# Antibody swaps against a TIGR00725 family protein

The target is a TIGR00725 family protein from Deferribacterales.

Target sequence: MKSVSVIGTAKFDSHLCFVAETVGSILAKKGFAIISGGLGGIMEYAFKGAKKENGLTIGIIPSYNKSEANKYCDIVIPSGMGHARNILVVSSGDIVVSVGGEYGTTSEIAIALKLNKHVISYKSPINHENNFMDVDTFINKIKGLL

Starting antibody Fv, with VH and VL each numbered sequentially: VH: EVKLHQSGAELVNPGASVKISCKAPGYTYTVYLVEWVKQRPGHGLEWIGEIRKLLDATNYNEKFKDKATFTADTSSNTAYMQLSSLTSDDSAVYYCAKNYLKYWGQGTTVTVSS VL: DIELTQSPSSMYASLGERVTITCKASQDISNFLNWFQQKPGKSPKTLIYHASKLADGVPSRFSGSGSGQDYSLIISSLEFEDMGIYYCLQYVSDRWTFGGGTKLELK

Backbone model:
């Protein structure tokens, strides 16, 4: 089963969370497993969208306590690694998709690019060749994935 | 503050249909996710459903699935709700809203004559 | 459907008073809850997103709290313009539901 790592902030933003939910639904409908940090915000809404399409969701959380994962995680991996768990999130996906973000998302995108991952971003905090500012263009790119 | 603009009040006969429009201002607020809400006098707010244009999907509250039909036209940035087979129970104010009810329209009053 | 029970259904309060309105869900809604204010003759206005995030332009005297099944809207010091009806909404599932409303009137 192919997988996609979805990354973004744990904070709620109505537009970005709507985009994340849309991404999760599309990817699950295409048969991708969805991987994230398992917490709130972009991570939670991506999983919410995935579960609407009966997708498989895998949360790699920073603590040892599984109950800290959002309710839409099918599989919770309590890494206990704190911020270091971000490398597990990024490395686990065959593809990396980012939605908005701040410092945490910036580091994850940089790691993904260093690992030569296929990275597709909506409003990335750092510029790269597949960073999209237009939601239609971004969603069409996601719909085009295998 | 961003406001959605809804079509004007409707006075209609029982059994007729009505189509309510909901126009969003500018490209920043494109009608990708639109929710519809009913409010009868004294009855509070009731969720009718939503349209998610990026998924080509609609989701209706079961109570309204034979009553309401949603469409959206991104070129005119306008969402629509058609209400069919109107009865007096359909007399209400109808609101559109966007992005998890962040932005609201001014409401459209529908009155079904007896 | 997930039922939302608001308490109280109506209340009177004095200017400057701390007001608390509650919303209890029939099951865990995991902070997928918004709060709205509706003044007479007006459309609803969103106050709080996702249990606790204050909407842009809403005064800081408004706050939201809670988790699981139990949520609260708090007005730290009531002002005259705060009169109206307050609603909660859950959107955790594909079938969204509103609470019955709480009418807030000046004493």

All structures and outcomes here are model predictions, and none has been tested in the laboratory.

## VH A57E

Q: Is the VH A57E variant predicted to improve on the starting design?

A: Yes, an improvement, and it becomes the running best. The alanine in CDR-H2 has no lasting contact, whereas glutamate forms salt bridges with target K29 and K52. These attractions apparently outweigh the like charge of nearby target E53.

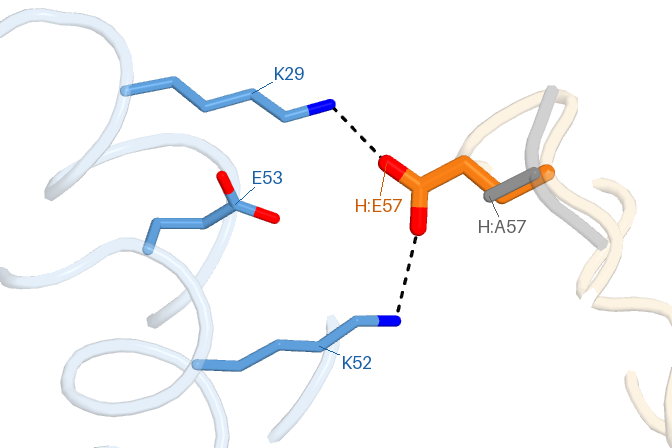
VH A57E beside target K29, K52 and E53, with the old side chain gray, the new one orange and target residues blue. Throughout, dashed lines are the polar contacts of just the one model drawn; the discussion ignores those that don't recur across predictions.

## VH R52L

Q: Is the VH R52L variant a stronger predicted binder than the running best?

A: No, far weaker, so the swap is dropped. This CDR-H2 arginine forms a salt bridge with target E21, despite lying near the positive target K48 and K52. Leucine only grazes target F18 and K52. Elsewhere, VL D28 gains a salt bridge with target K71 while VL V92 stops resting against it. Losing the E21 pairing probably costs more than relieving the repulsion saves.

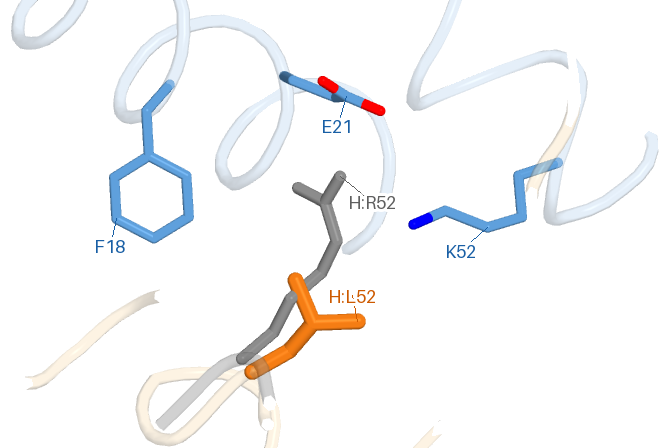
VH R52L with target F18, E21 and K52.

## VH Y100H + VL Y49R + VL D94E

Q: Will VH Y100H + VL Y49R + VL D94E let the binder engage the target more strongly in the model?

A: No, much less strongly, and all three are discarded. In the running best, VH Y100 in CDR-H3 lies against target F18 and Y45 and hydrogen-bonds to E21. Framework residue VL Y49 rests on target F12, and VL D94 in CDR-L3 brushes target K52. The variant cannot be placed reliably, and this result alone cannot single out a cause.

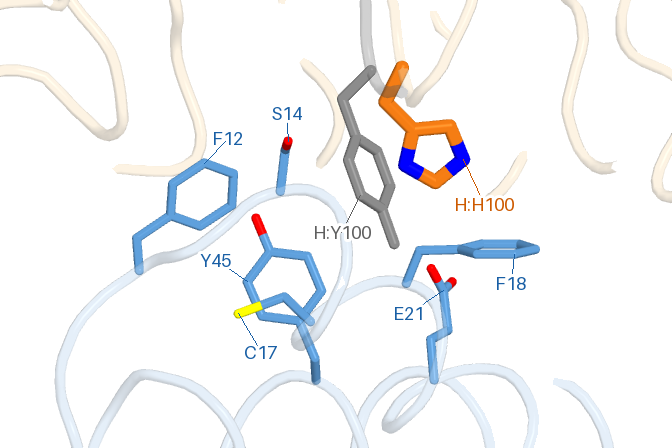
VH Y100H, overlaid on the earlier design's pose, with target F18, E21 and Y45.

## VH Y100H

Q: True or false: VH Y100H alone would boost predicted affinity.

A: False; predicted affinity falls sharply, and the tyrosine stays. The binding position is again uncertain, so this swap could account for the previous result by itself. Histidine is aromatic but shorter and more polar, and probably cannot both fill the space by target F18 and Y45 and reach E21.

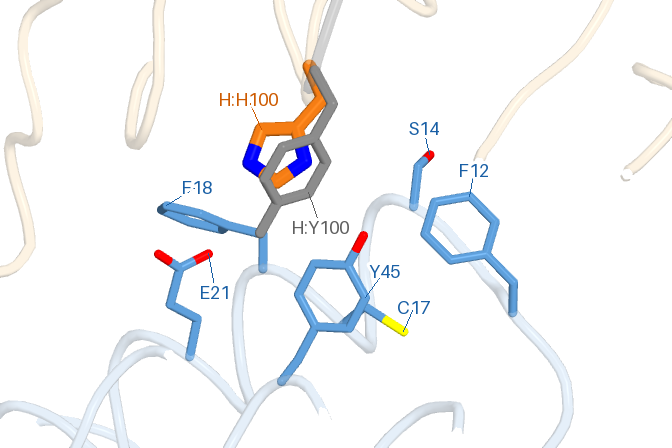
VH Y100H among target F18, E21 and Y45.

## VH R52K + VH Y100N + VL D28E

Q: Is VH R52K + VH Y100N + VL D28E predicted to improve on the running best?

A: No, a large step backward, and none is kept. The swaps alter both VH R52 and VH Y100, which bond to target E21, and VL D28 in CDR-L1, which makes a backbone hydrogen bond with target K71. No dependable complex emerges. Losing the tyrosine ring is a plausible cause, but the three effects cannot be separated.

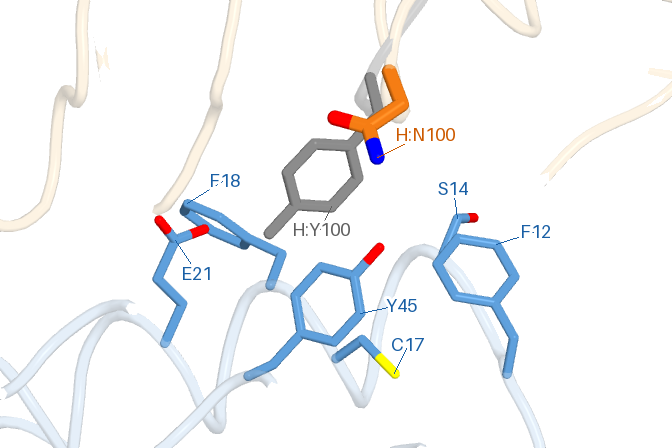
VH Y100N, overlaid on the earlier design's pose, near target F18, E21 and Y45.

## VH L54T

Q: Is the VH L54T variant a stronger predicted binder than the running best?

A: No, much weaker, so leucine remains. This CDR-H2 residue nestles against target F18, T22 and I139 and makes a backbone hydrogen bond with K143. With threonine, the model finds no convincing placement. A shorter, more polar side chain likely leaves this largely hydrophobic patch underfilled.

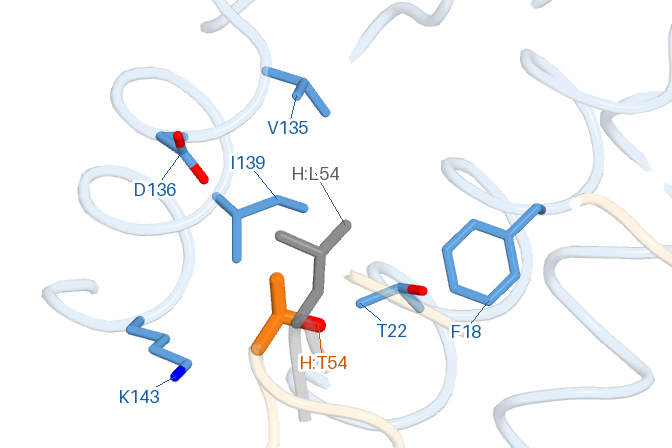
VH L54T with target F18, T22, I139 and K143.

## VH Y32F + VH Y100R + VL F32Y

Q: Will VH Y32F + VH Y100R + VL F32Y strengthen the modelled engagement?

A: No, it weakens greatly, and the set is dropped. VH Y32 in CDR-H1 loses the hydroxyl available to bond with target D136. VL F32 in CDR-L1 gains a hydroxyl where it sits against target E44, Y45, K48 and Y72. VH Y100 trades its ring for a positive charge. The resulting arrangement is too uncertain to read, and no swap can be blamed individually.

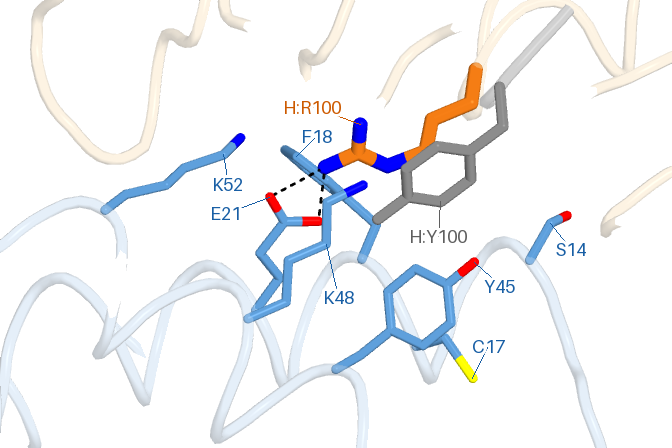
VH Y100R with target F18, E21, Y45, K48 and K52.

## VH Y100D

Q: True or false: VH Y100D would raise predicted affinity.

A: False; predicted affinity drops steeply, and the swap is rejected. The model offers no trustworthy binding position. Aspartate removes the ring that meets target F18 and Y45, and would probably put a negative charge near target E21.

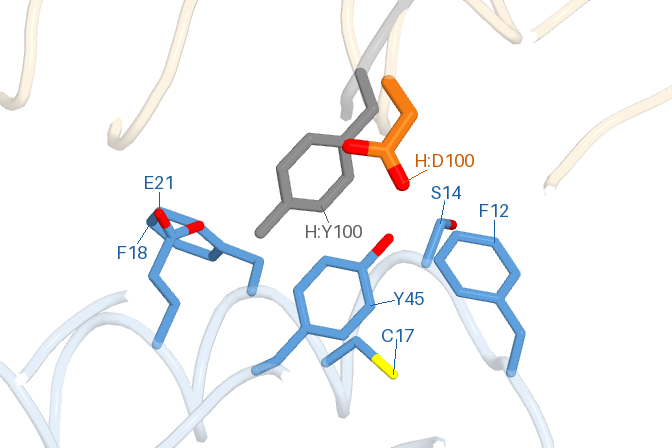
VH Y100D, overlaid on the earlier design's pose, beside target F18, E21 and Y45.

## VH Y32L

Q: Is VH Y32L predicted to improve on the running best?

A: No, a step backward, so it is not kept. The CDR-H1 tyrosine touches target F18, V135 and D136 and hydrogen-bonds to D136. Leucine retains only the F18 contact, which suggests that this position needs reach and a polar tip as well as hydrophobic bulk.

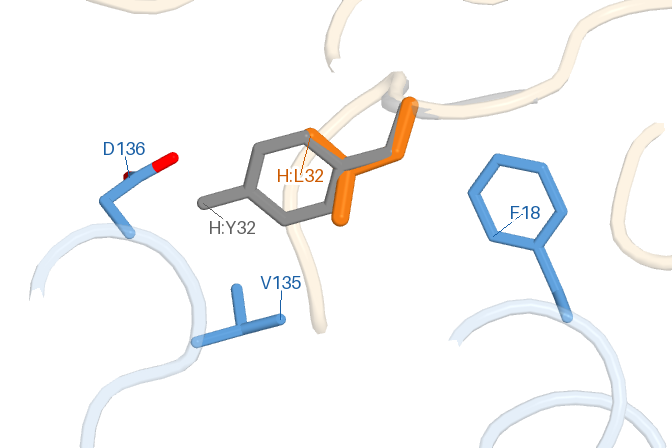
VH Y32L with target F18, V135 and D136.

## VH Y32E

Q: Is the VH Y32E variant a stronger predicted binder than the running best?

A: No, weaker, and tyrosine stays. Glutamate also touches only target F18, and it brings a like charge close to D136. Elsewhere, VH Y29 gains contact with target H15, while VL V92 loses its contact with target K71. As with leucine, the missing V135 and D136 contacts are the likely cost.

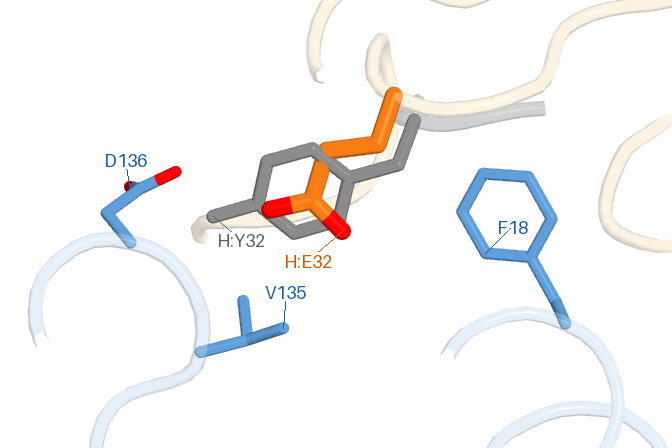
VH Y32E beside target F18, V135 and D136.

## VL V92E

Q: Will VL V92E let the binder engage the target more strongly in the model?

A: Yes, more strongly, giving a new running best that also carries VH A57E. The CDR-L3 valine leans on target K71 and makes a backbone hydrogen bond with Y72. Glutamate forms a salt bridge with K71, rests against and hydrogen-bonds to Y72, and makes a backbone hydrogen bond with target K48. An acidic side chain seems a better match for this lysine-bearing loop.

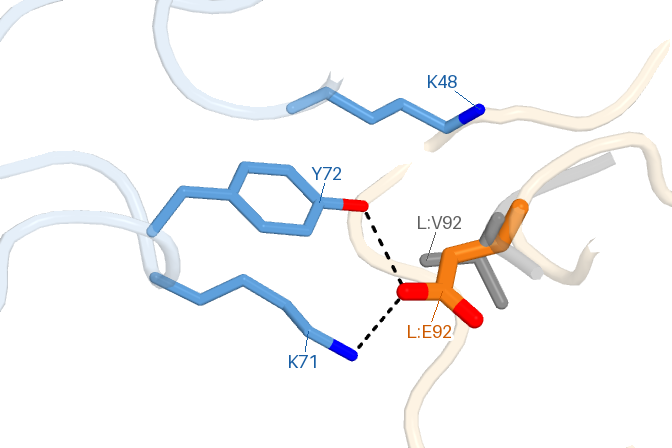
VL V92E with target K48, K71 and Y72.

## VH R52Q

Q: True or false: VH R52Q would boost predicted affinity.

A: False; predicted affinity goes far down, and arginine is retained. Glutamine touches target F18 and hydrogen-bonds to T22, but the salt bridge with E21 disappears, as does a hydrogen bond from VL H50 to target E44. Both neutral replacements fare badly, which points to the charge pairing with E21 as important.

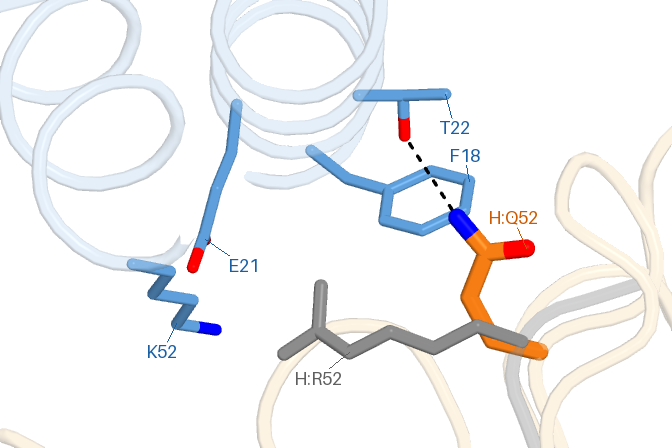
VH R52Q with target F18, E21, T22 and K52.

## VH K102L + VL Y49I + VL Y91R

Q: Is VH K102L + VL Y49I + VL Y91R predicted to improve on the running best?

A: Yes, an improvement, and all three join the running best. VH position 102 in CDR-H3 only skims target S14, before and after. VL I49 still rests on target F12 but gives up the tyrosine's hydrogen bond to its backbone, while VL K53 gains such a bond. VL R91 in CDR-L3 keeps a hydrogen bond to target Y45 but loses the close packing there and a backbone hydrogen bond with K48. VL H50 also loses its bond to target E44. These contacts do not explain the gain, and no single swap can take the credit.

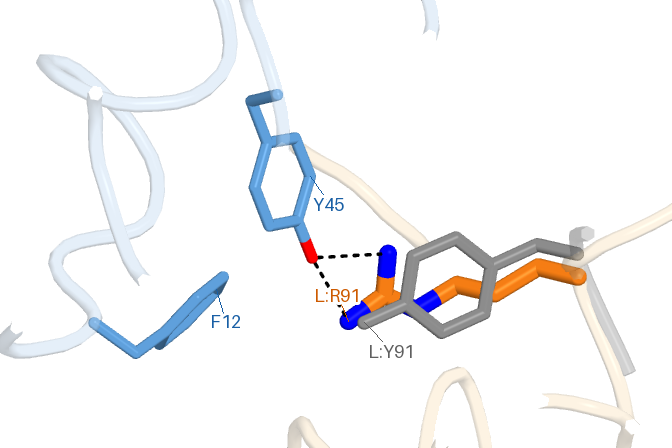
VL Y91R with target F12 and Y45.

## VH Y29F

Q: Is the VH Y29F variant a stronger predicted binder than the running best?

A: No, about equivalent, so the running best is unchanged. Neither side chain at this CDR-H1 position makes persistent contact with the target, which is probably why removing the hydroxyl matters little.

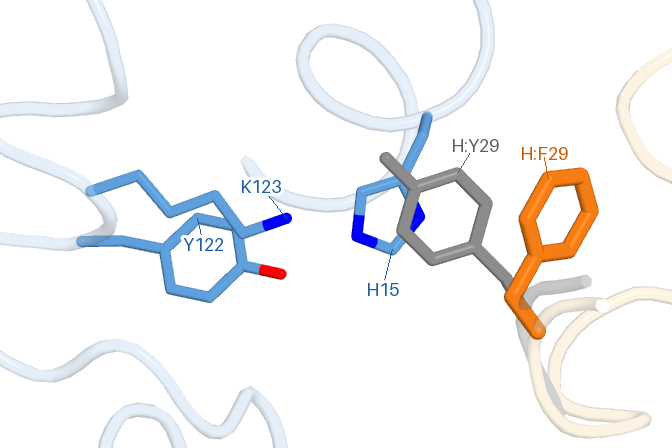
VH Y29F with target H15, Y122 and K123.

## VH Y100V

Q: Will VH Y100V strengthen the modelled engagement?

A: No, it becomes far weaker, and the swap is discarded. The variant has no reliable placement. Valine is hydrophobic, but it is probably too small to span target F18 and Y45, and its side chain cannot hydrogen-bond to E21.

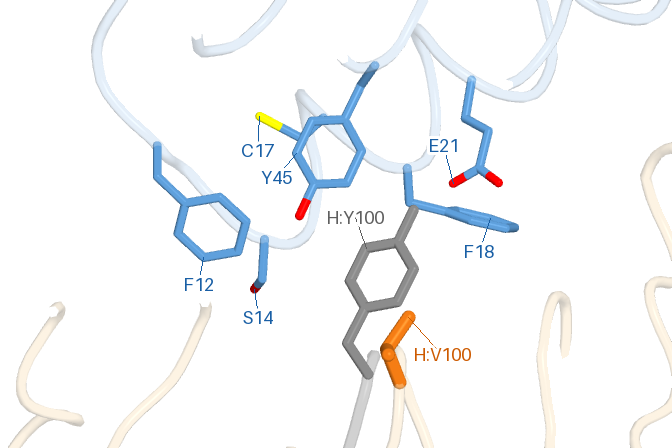
VH Y100V among target F18, E21 and Y45.

## VH L55P

Q: True or false: VH L55P would increase predicted affinity.

A: False; predicted affinity falls a long way, and leucine stays. This CDR-H2 residue lies along a target helix at T22, S25 and I26. With proline, the model cannot settle on a complex. Proline offers less reach and restricts the backbone, so it may also distort the loop carrying VH R52, L54 and E57.

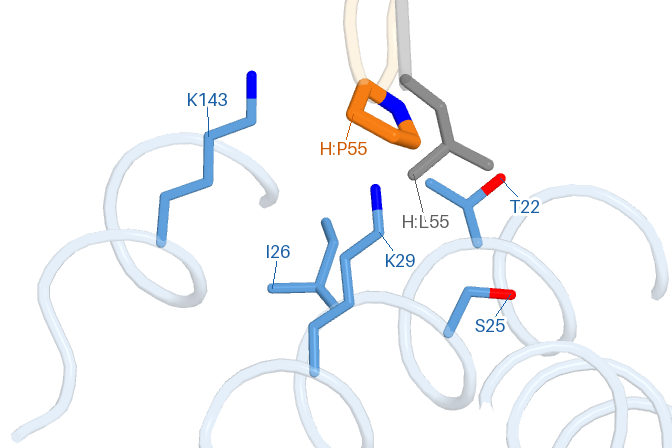
VH L55P with target T22, S25 and I26.

## The best design

The overall best is VH A57E + VH K102L + VL Y49I + VL Y91R + VL V92E. It is predicted to bind far better than the starting design, and its interface is modelled with confidence.

Final sequence: VH: EVKLHQSGAELVNPGASVKISCKAPGYTYTVYLVEWVKQRPGHGLEWIGEIRKLLDETNYNEKFKDKATFTADTSSNTAYMQLSSLTSDDSAVYYCAKNYLLYWGQGTTVTVSS VL: DIELTQSPSSMYASLGERVTITCKASQDISNFLNWFQQKPGKSPKTLIIHASKLADGVPSRFSGSGSGQDYSLIISSLEFEDMGIYYCLQRESDRWTFGGGTKLELK

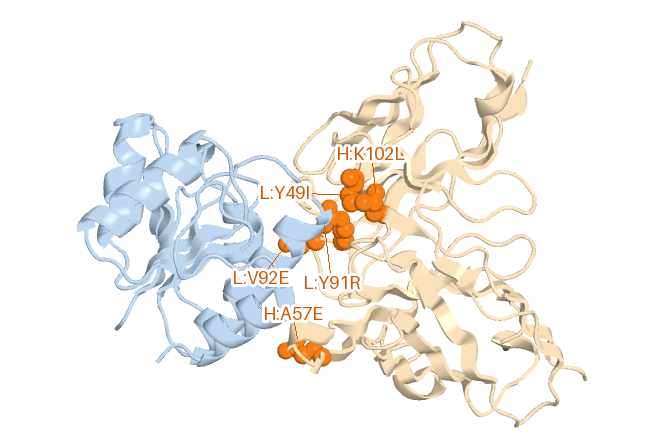
The whole final complex, with the target pale blue, the binder pale orange and side chains that differ from the start as orange spheres.

## What this target wants from a binder

The predictions favor large side chains around target F18. These are tyrosine at VH 100, which also reaches target Y45 and E21, tyrosine at VH 32 for target V135 and D136, and leucines at VH 54 and 55 against the target's helices. Arginine is favored at VH 52, paired with target E21. VL F32 and H50 also meet target Y45, and VL I49 covers target F12, though none of these positions is tested alone.

Around this core, the predictions favor glutamates facing target lysines: VH E57 by K29 and VL E92 by K71. VH L102, VL I49 and VL R91 are supported only as a set.

The changes to avoid, on this computed evidence, are neutralizing VH R52, replacing either VH Y32 or Y100 with smaller or acidic residues, shortening VH L54 to threonine, and putting proline at VH 55.